Side chain preferences of an antibody Fv against a cyanobacterial DUF4351 protein

The surface this Fv covered on its target, a DUF4351 domain-containing protein from Cyanophyceae, was mostly helical. It ran from a patch of aliphatic side chains rimmed by glutamines, across a short loop and a helix carrying two glutamates, to the edge of a helix near the C terminus. All structures and binding outcomes here were predictions from modeled interfaces, and none was measured.

Target sequence: MRESVIYQDILQKGIAQGLAQGLAQGLAQGFAQGEKQGEVAVILRQLHRFCGPINLEIESRIQSLSKPQLEELSKALLDFTKLADLQQWLDSH

Starting Fv: VH: QVQLVQSGAEVKKPGASVKVSCKASGYTFTDYSMHWVRQAPGQGLEWMGYINPDFGYTKYAQNFQDRVTMTRDTSISTAYMELSRLRSDDTAVYYCARFNRKIDGTYGLDYWGQGTTVTVSS VL: DIVMSQSPSSLSASVGDRVTITCKSSQSLFLEPRGKNYLAWYQQKPGKSPKLLIYWASSRESGVPDRFSGSGSGTDFTLTISSLQPEDFATYYCQQDLNNLTFGQGTKLEIK

Computed backbone of the complex, before any changes:
């Protein structure tokens, strides 16, 4: 056993703080990734409604978009009527 | 050089779960989707779904939707496929494979793991 | 899902033969804005992982011998081996990657 009760208390508090910080960072990263998953899923559902079935290449391209680009796509897709409109939008962005 | 190394063979009872790992090396793990494909003995190839390792987005084939979970750990460049409620017809070799989507190059499953044999028997 | 049908299911041939394998899809694999057919061919030898041969119906993957060629468009596709070599005896799969991935049932190429 290390020296004193005071030393063991400091050590336990340091361990608890390190675990809490690691958990908070992991939760924040998990929320950011989950938010993008949800955004992409919703956009793909809306695109299916307005443009019909979305192929794998386009799914992959949409997944590579930044958050600002996904937000712009969510607005632009309301005017799409066919897959070519989506492809044209993706090619210019 | 690109390499996908899978976990070893598994023997399971019906109703159990199996989790297969696929460790990637030789490329940026988060830049390519990872697909899972299985092959029952004497049968063809059956696509199970994919994960985008960058943010964890998944898409599953309809047959597996309620039983498969694909995950990854980007800190060790490893993808995982877990299949639950196993039945005897889940006996197969399970492959991971990287999908390359270069516009001016390869478009397809260009690198495959060595396969993991999963046997489900009473 | 898009259904892929291969013909024949198996084939016997001799070294030096010209071999043709066909693949039909239940829907067109041609995407007009891209100008591409989303079809690939894979080779699999016993006990080995599949190997990509052809992508976009007719583009040969790096390291694939030029005796392998792919052709076709829309719903009808062909893999041709112009002069069969001993190492070409394998099972061949077509695969669509337009919407999800689906494979044909395979064509087993055997030595005569």
């Amino acid at each position: 056993m290390r020296e004193s009760v005071i030393y063991q208390d400091i050590l336990q508090k340091g361990i608890a703080q390190g675990l809490a910080q690691g958990l908070a960072q992991g939760l924040a990263q998990g929320f950011a990734q989950g938010e993008k998953q949800g955004e992409v899923a919703v956009i793909l559902r809306q695109l299916h409604r307005f443009c019909g079935p979305i192929n794998l290449e386009i799914e992959s391209r949409i997944q590579s978009l930044s958050k600002p680009q996904l937000e712009e796509l969510s607005k632009a897709l309301l005017d799409f009527t066919k897959l070519a409109d989506l492809q044209q939008w993706l090619d210019s962005h | 050089q690109v390499q996908l190394v899978q976990s070893g063979a598994e023997v399971k009872k019906p109703g159990a779960s199996v989790k297969v790992s696929c460790k990637a090396s030789g490329y940026t793990f988060t830049d390519y989707s990872m697909h899972w494909v299985r092959q029952a003995p004497g049968q063809g190839l059956e696509w199970m779904g994919y994960i985008n390792p960058d943010f964890g987005y998944t898409k599953y084939a309809q047959n597996f939707q309620d039983r498969v979970t694909m995950t990854r750990d980007t800190s060790i460049s490893t993808a995982y496929m877990e299949l639950s409620r196993l039945r005897s017809d889940d006996t197969a070799v399970y492959y991971c494979a990287r999908f390359n989507r270069k516009i001016d190059g390869t478009y397809g499953l260009d690198y495959w793991g060595q396969g993991t044999t999963v046997t489900v028997s009473s | 899902d898009i259904v892929m049908s291969q013909s024949p299911s198996s084939l016997s041939a001799s070294v030096g033969d010209r071999v043709t394998i066909t693949c039909k899809s239940s829907q067109s694999l041609f995407l007009e804005p891209r100008g591409k057919n989303y079809l690939a061919w894979y080779q699999q030898k016993p006990g080995k992982s599949p190997k990509l041969l052809i992508y976009w119906a007719s583009s040969r993957e790096s390291g694939v011998p030029d005796r392998f060629s792919g052709s076709g468009s829309g719903t009808d596709f062909t893999l041709t081996i112009s002069s069969l070599q001993p190492e070409d005896f394998a099972t061949y799969y077509c695969q669509q990657d337009l919407n999800n991935l689906t494979f044909g049932q395979g064509t087993k190429l055997e030595i005569k």

HC and LC mark the binder's heavy and light chains, and numbering is sequential along each chain. At the start, CDR-H2 lay over target Q33 to L44 and reached E59 and Q63. CDR-H3 and CDR-L1 met around target E57, while CDR-L3 ran beside target N55 and L56. Each candidate was compared with the parent sequence, meaning the best design up to that point.

Predicted binding by the LC L98D candidate trailed that of the parent sequence by a wide margin. This CDR-L3 leucine had rested against target N55 and shared a backbone hydrogen bond with L56. The aspartate variant could not be placed reliably, possibly because it brought negative charge toward an already acidic stretch of the target.

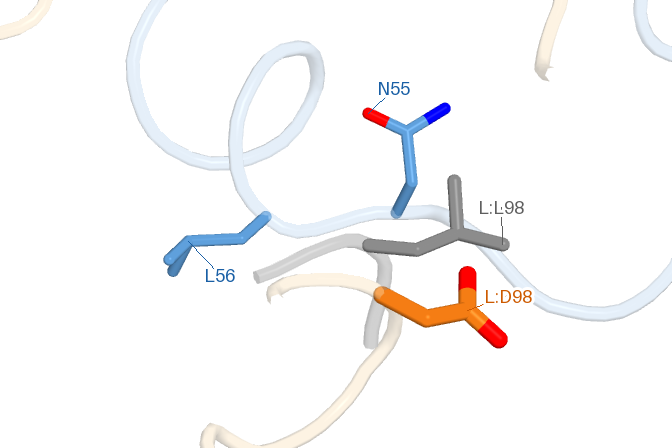
LC L98D is overlaid on the parent's pose beside target N55 and L56, with the old side chain gray, the new one orange and target residues blue. Throughout, dashed lines are the polar contacts of just the one model drawn; a bond that most other predictions lack is treated as absent in the text.

HC F55H/Y57L, when placed in the parent sequence, shifted predicted binding very unfavorably. In CDR-H2, HC F55 had covered target Q33, K36, Q37, V40 and Q63, and HC Y57 had covered target V40, A41, L44 and Q63. No dependable pose emerged. Shrinking both side chains probably sacrificed much of that packing, though their effects could not be separated.

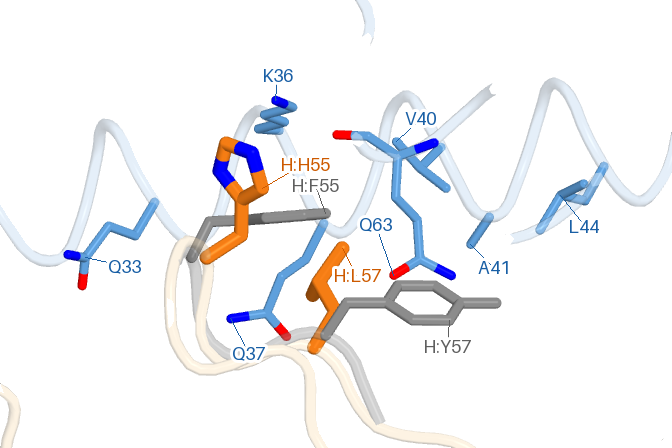
HC F55H/Y57L is overlaid on the parent's pose among target Q33, K36, Q37, V40, A41, L44 and Q63.

For HC F55T with LC D97M, the predicted call was greatly reduced binding. The first substitution removed the broadly packed phenyl ring, and the second replaced a CDR-L3 aspartate that only grazed target L56. The ring seemed the larger loss, but with two changes and no trustworthy structure, that remained an inference.

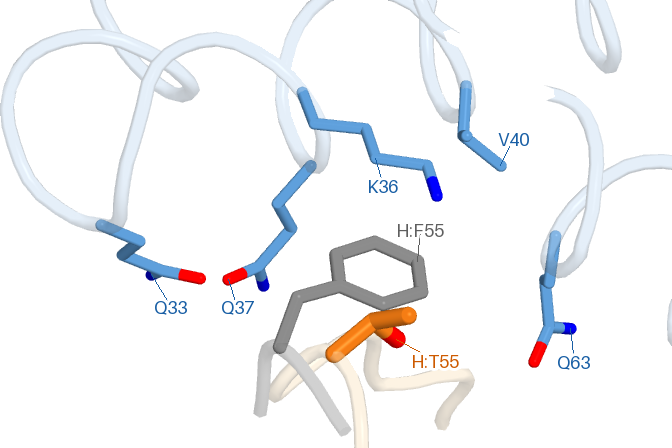
HC F55T is shown with target Q33, K36, Q37, V40 and Q63.

HC Y57Q was flagged for a possible large loss of predicted affinity. The model gave no clear placement for this candidate. Glutamine can hydrogen bond, but it presumably made a poor substitute for a flat aromatic face over the nonpolar target residues V40, A41 and L44.

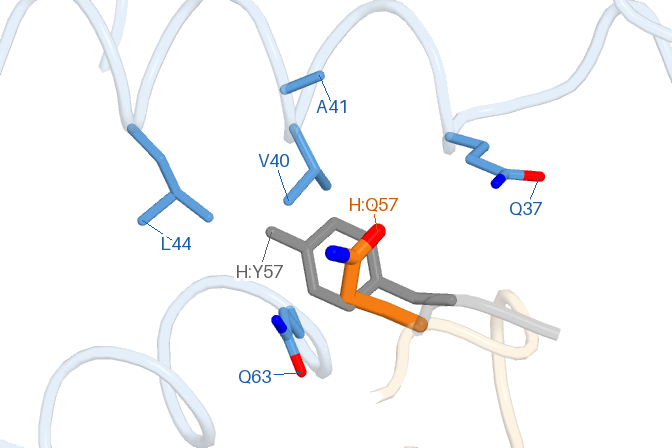
HC Y57Q is shown with target Q37, V40, A41, L44 and Q63.

With LC Y38D swapped in, the Fv ended up a much weaker predicted binder. This CDR-L1 tyrosine had both leaned on target E57 and hydrogen bonded to it. The new pose was uncertain, but a short carboxylate would be expected to lose that bond and repel the glutamate.

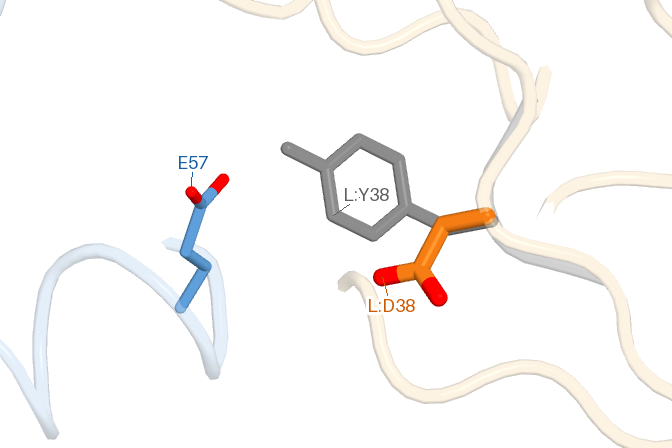
LC Y38D is overlaid on the parent's pose next to target E57.

Modeled binding by the HC F55Y candidate fell far behind that of the parent sequence. Only a hydroxyl had been added to the ring lying among target Q33, K36, Q37, V40 and Q63, yet the complex no longer modeled convincingly. The site may have lacked room or a polar partner at the ring's tip.

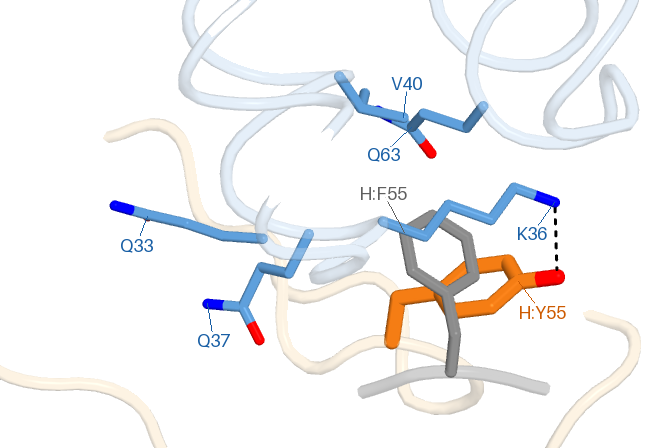
HC F55Y is shown with target Q33, K36, Q37, V40 and Q63.

Placing LC Y38E in the parent sequence moved computed binding sharply downward. No reliable pose was found. Glutamate reaches farther than aspartate, but it likely had the same problem, offering target E57 a like charge where tyrosine had offered a hydrogen bond donor.

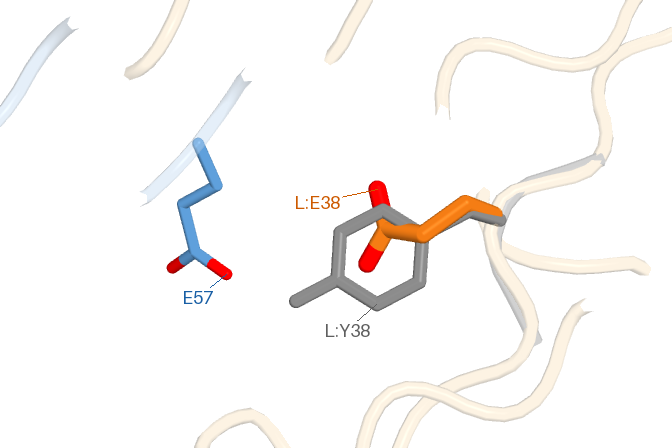
LC Y38E is overlaid on the parent's pose next to target E57.

Next came HC Y50W, and the prediction was much poorer binding. The CDR-H2 tyrosine had pressed against target L56 while hydrogen bonding to E59 and Q63. Tryptophan is bulkier and lacks the hydroxyl, so it probably could not do both jobs, although its own contacts were unresolved.

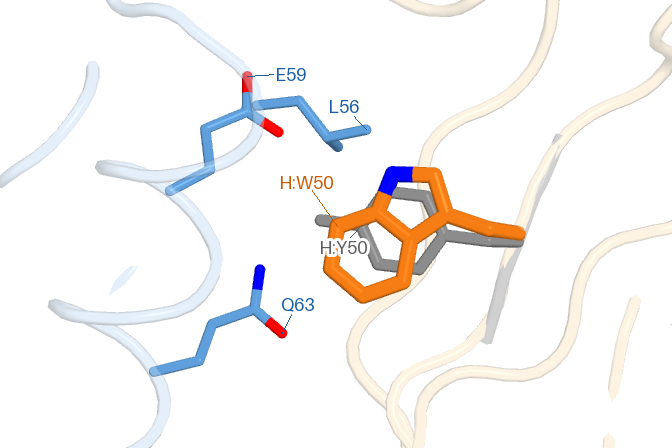
HC Y50W is overlaid on the parent's pose with target L56, E59 and Q63.

The flag on HC N52L/Y57S was a possible loss of predicted affinity. Leucine could not supply the side chain hydrogen bonding of HC N52, which had bonded to target Q63, and serine left little to cover target V40, A41 and L44. Either could have contributed, and the pose was too uncertain to say more.

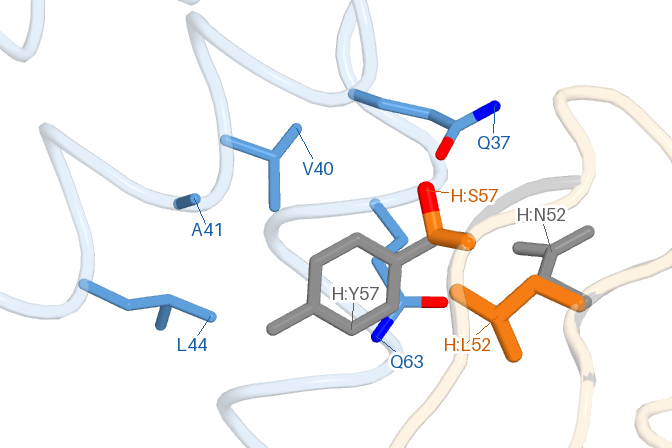
HC N52L/Y57S is overlaid on the parent's pose with target Q37, V40, A41, L44 and Q63.

Swapping in HC R101D with LC Y38D left a far weaker binder in the prediction. The CDR-H3 arginine had lain against target S60 and the tyrosine had held target E57, whereas the variant had no settled pose. LC Y38D had already done badly alone, so this said little about HC position 101.

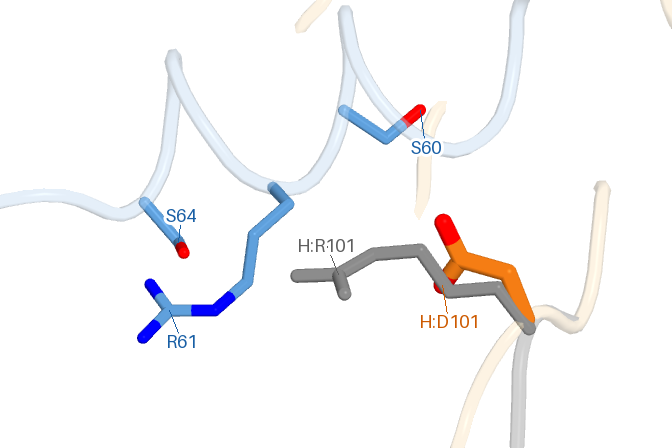
HC R101D is overlaid on the parent's pose near target S60, R61 and S64.

Predicted binding by the LC N99F candidate surpassed that of the parent sequence. The CDR-L3 asparagine had only brushed target I54, while phenylalanine packed along P53, I54 and N55. A large nonpolar ring apparently made use of loop surface that had been left mostly uncovered. The substitution was carried forward.

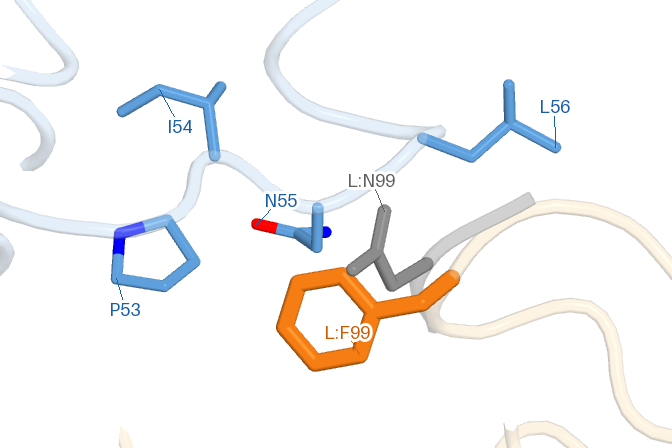
LC N99F is shown with target P53, I54, N55 and L56.

LC L98T, introduced into this new parent sequence, shifted modeled binding favorably. Threonine kept the backbone hydrogen bond to target L56 but gave up packing on target N55, which LC L31 took over. HC K59 moved its packing from target E59 to L56, and HC Y50 and HC Y57 lost contact with target L56 and L44, respectively. These trades did not clearly explain the gain, though they suggested the leucine side chain was dispensable. LC T98 was kept.

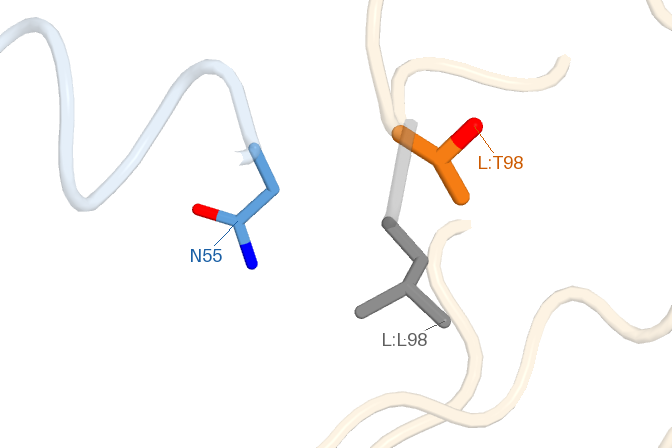
LC L98T is shown beside target N55.

On HC F55N, the computed call was a steep drop in binding. Asparagine retained packing on target K36 and a backbone hydrogen bond with Q37, but lost the ring's packing on Q33, Q37, V40 and Q63. New contacts from HC N52 to target Q63 and from HC Y57 to target L44 and E59 evidently did not compensate.

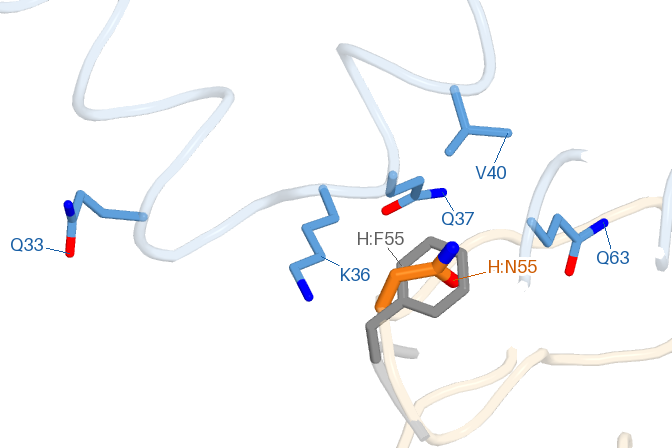
HC F55N is shown with target Q33, K36, Q37, V40 and Q63.

LC F99D drew a flag for a possible major loss of modeled affinity. It removed the ring from target P53, I54 and N55, and no credible pose remained. A small charged group, costly to strip of water, was probably ill suited to that largely nonpolar loop.

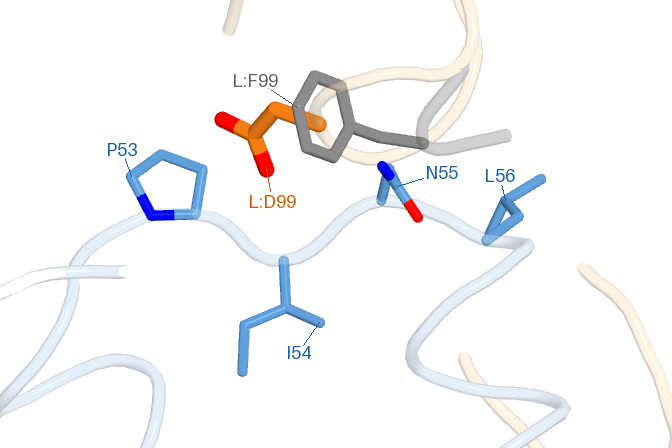
LC F99D is shown with target P53, I54, N55 and L56.

With HC R101I and LC T98Y swapped in, the Fv ended up a stronger predicted binder. Isoleucine kept the contact with target S60 and added packing on E57. Tyrosine lost the backbone bond to target L56 and only skimmed I54 and N55. Elsewhere, HC Y50 and HC F99 gained packing on target L56, while LC F99 slipped off target I54 and N55. Closer packing around target L56 and E57 may have outweighed the losses, but neither substitution could be credited alone. Both entered the parent sequence.

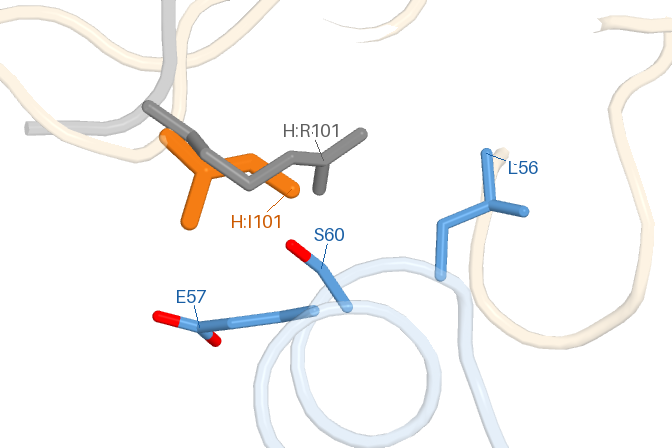
HC R101I is shown with target L56, E57 and S60.

Computed binding by the candidate carrying HC G56K and LC R34T trailed that of the parent sequence. In CDR-L1, arginine had formed a salt bridge with target E57 and a hydrogen bond to Q87, whereas threonine scarcely reached Q87. In CDR-H2, lysine turned glycine's faint contact with target Q37 into a backbone hydrogen bond, but HC F55 lost its own bond there and framework HC R72 lost one to target Q33. The missing salt bridge was a plausible cause, though it was not tested separately.

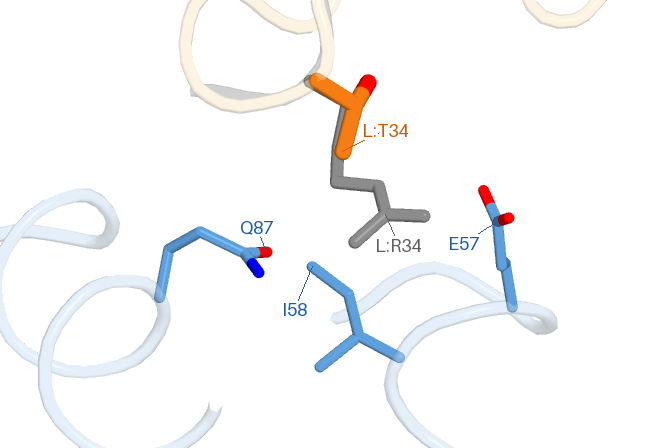
LC R34T is shown with target E57, I58 and Q87.

HC Y107E, when placed in the parent sequence, shifted predicted binding strongly for the worse. The CDR-H3 tyrosine had packed against target E57, and glutamate put a negative charge close to that same residue. Repulsion and lost packing likely outweighed the new hydrogen bond and packing between LC Y38 and target N55.

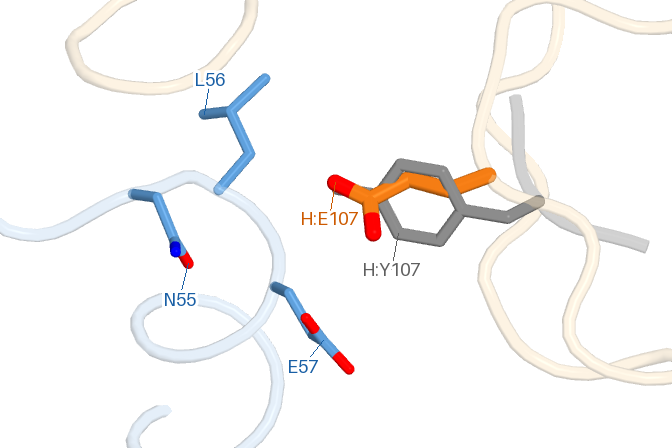
HC Y107E is shown with target N55, L56 and E57.

The best design overall carried HC R101I and LC L98Y/N99F. Its interface was modeled with confidence, and its predicted binding was far better than that of the starting Fv.

Final Fv: VH: QVQLVQSGAEVKKPGASVKVSCKASGYTFTDYSMHWVRQAPGQGLEWMGYINPDFGYTKYAQNFQDRVTMTRDTSISTAYMELSRLRSDDTAVYYCARFNIKIDGTYGLDYWGQGTTVTVSS VL: DIVMSQSPSSLSASVGDRVTITCKSSQSLFLEPRGKNYLAWYQQKPGKSPKLLIYWASSRESGVPDRFSGSGSGTDFTLTISSLQPEDFATYYCQQDYFNLTFGQGTKLEIK

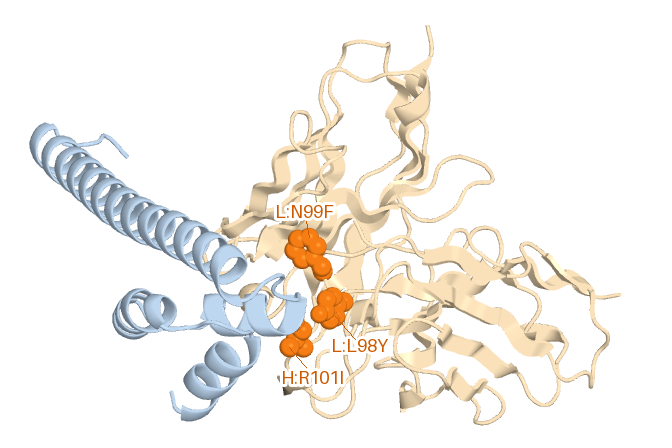
The whole final complex is shown with the target pale blue, the binder pale orange, and HC I101, LC Y98 and LC F99 as orange spheres.

Taken together, the predictions favored aromatic packing over the helix around target V40, with phenylalanine specifically at HC 55 and tyrosine at HC 57. Smaller or more polar replacements fared poorly there. They also favored keeping HC Y50 for its hydrogen bonds to target E59 and Q63, with weaker evidence for HC N52. On the loop at target P53, they preferred phenylalanine at LC 99 to a small polar or charged residue.

Around target E57, the favored arrangement was a donor at LC Y38, a ring at HC Y107 and probably a positive charge at LC R34. LC 98 was more permissive, accepting threonine, or tyrosine when paired with isoleucine at HC 101. The clearest thing to avoid was a new acidic side chain facing target P53 to E59, since every candidate that added one was predicted to bind far worse.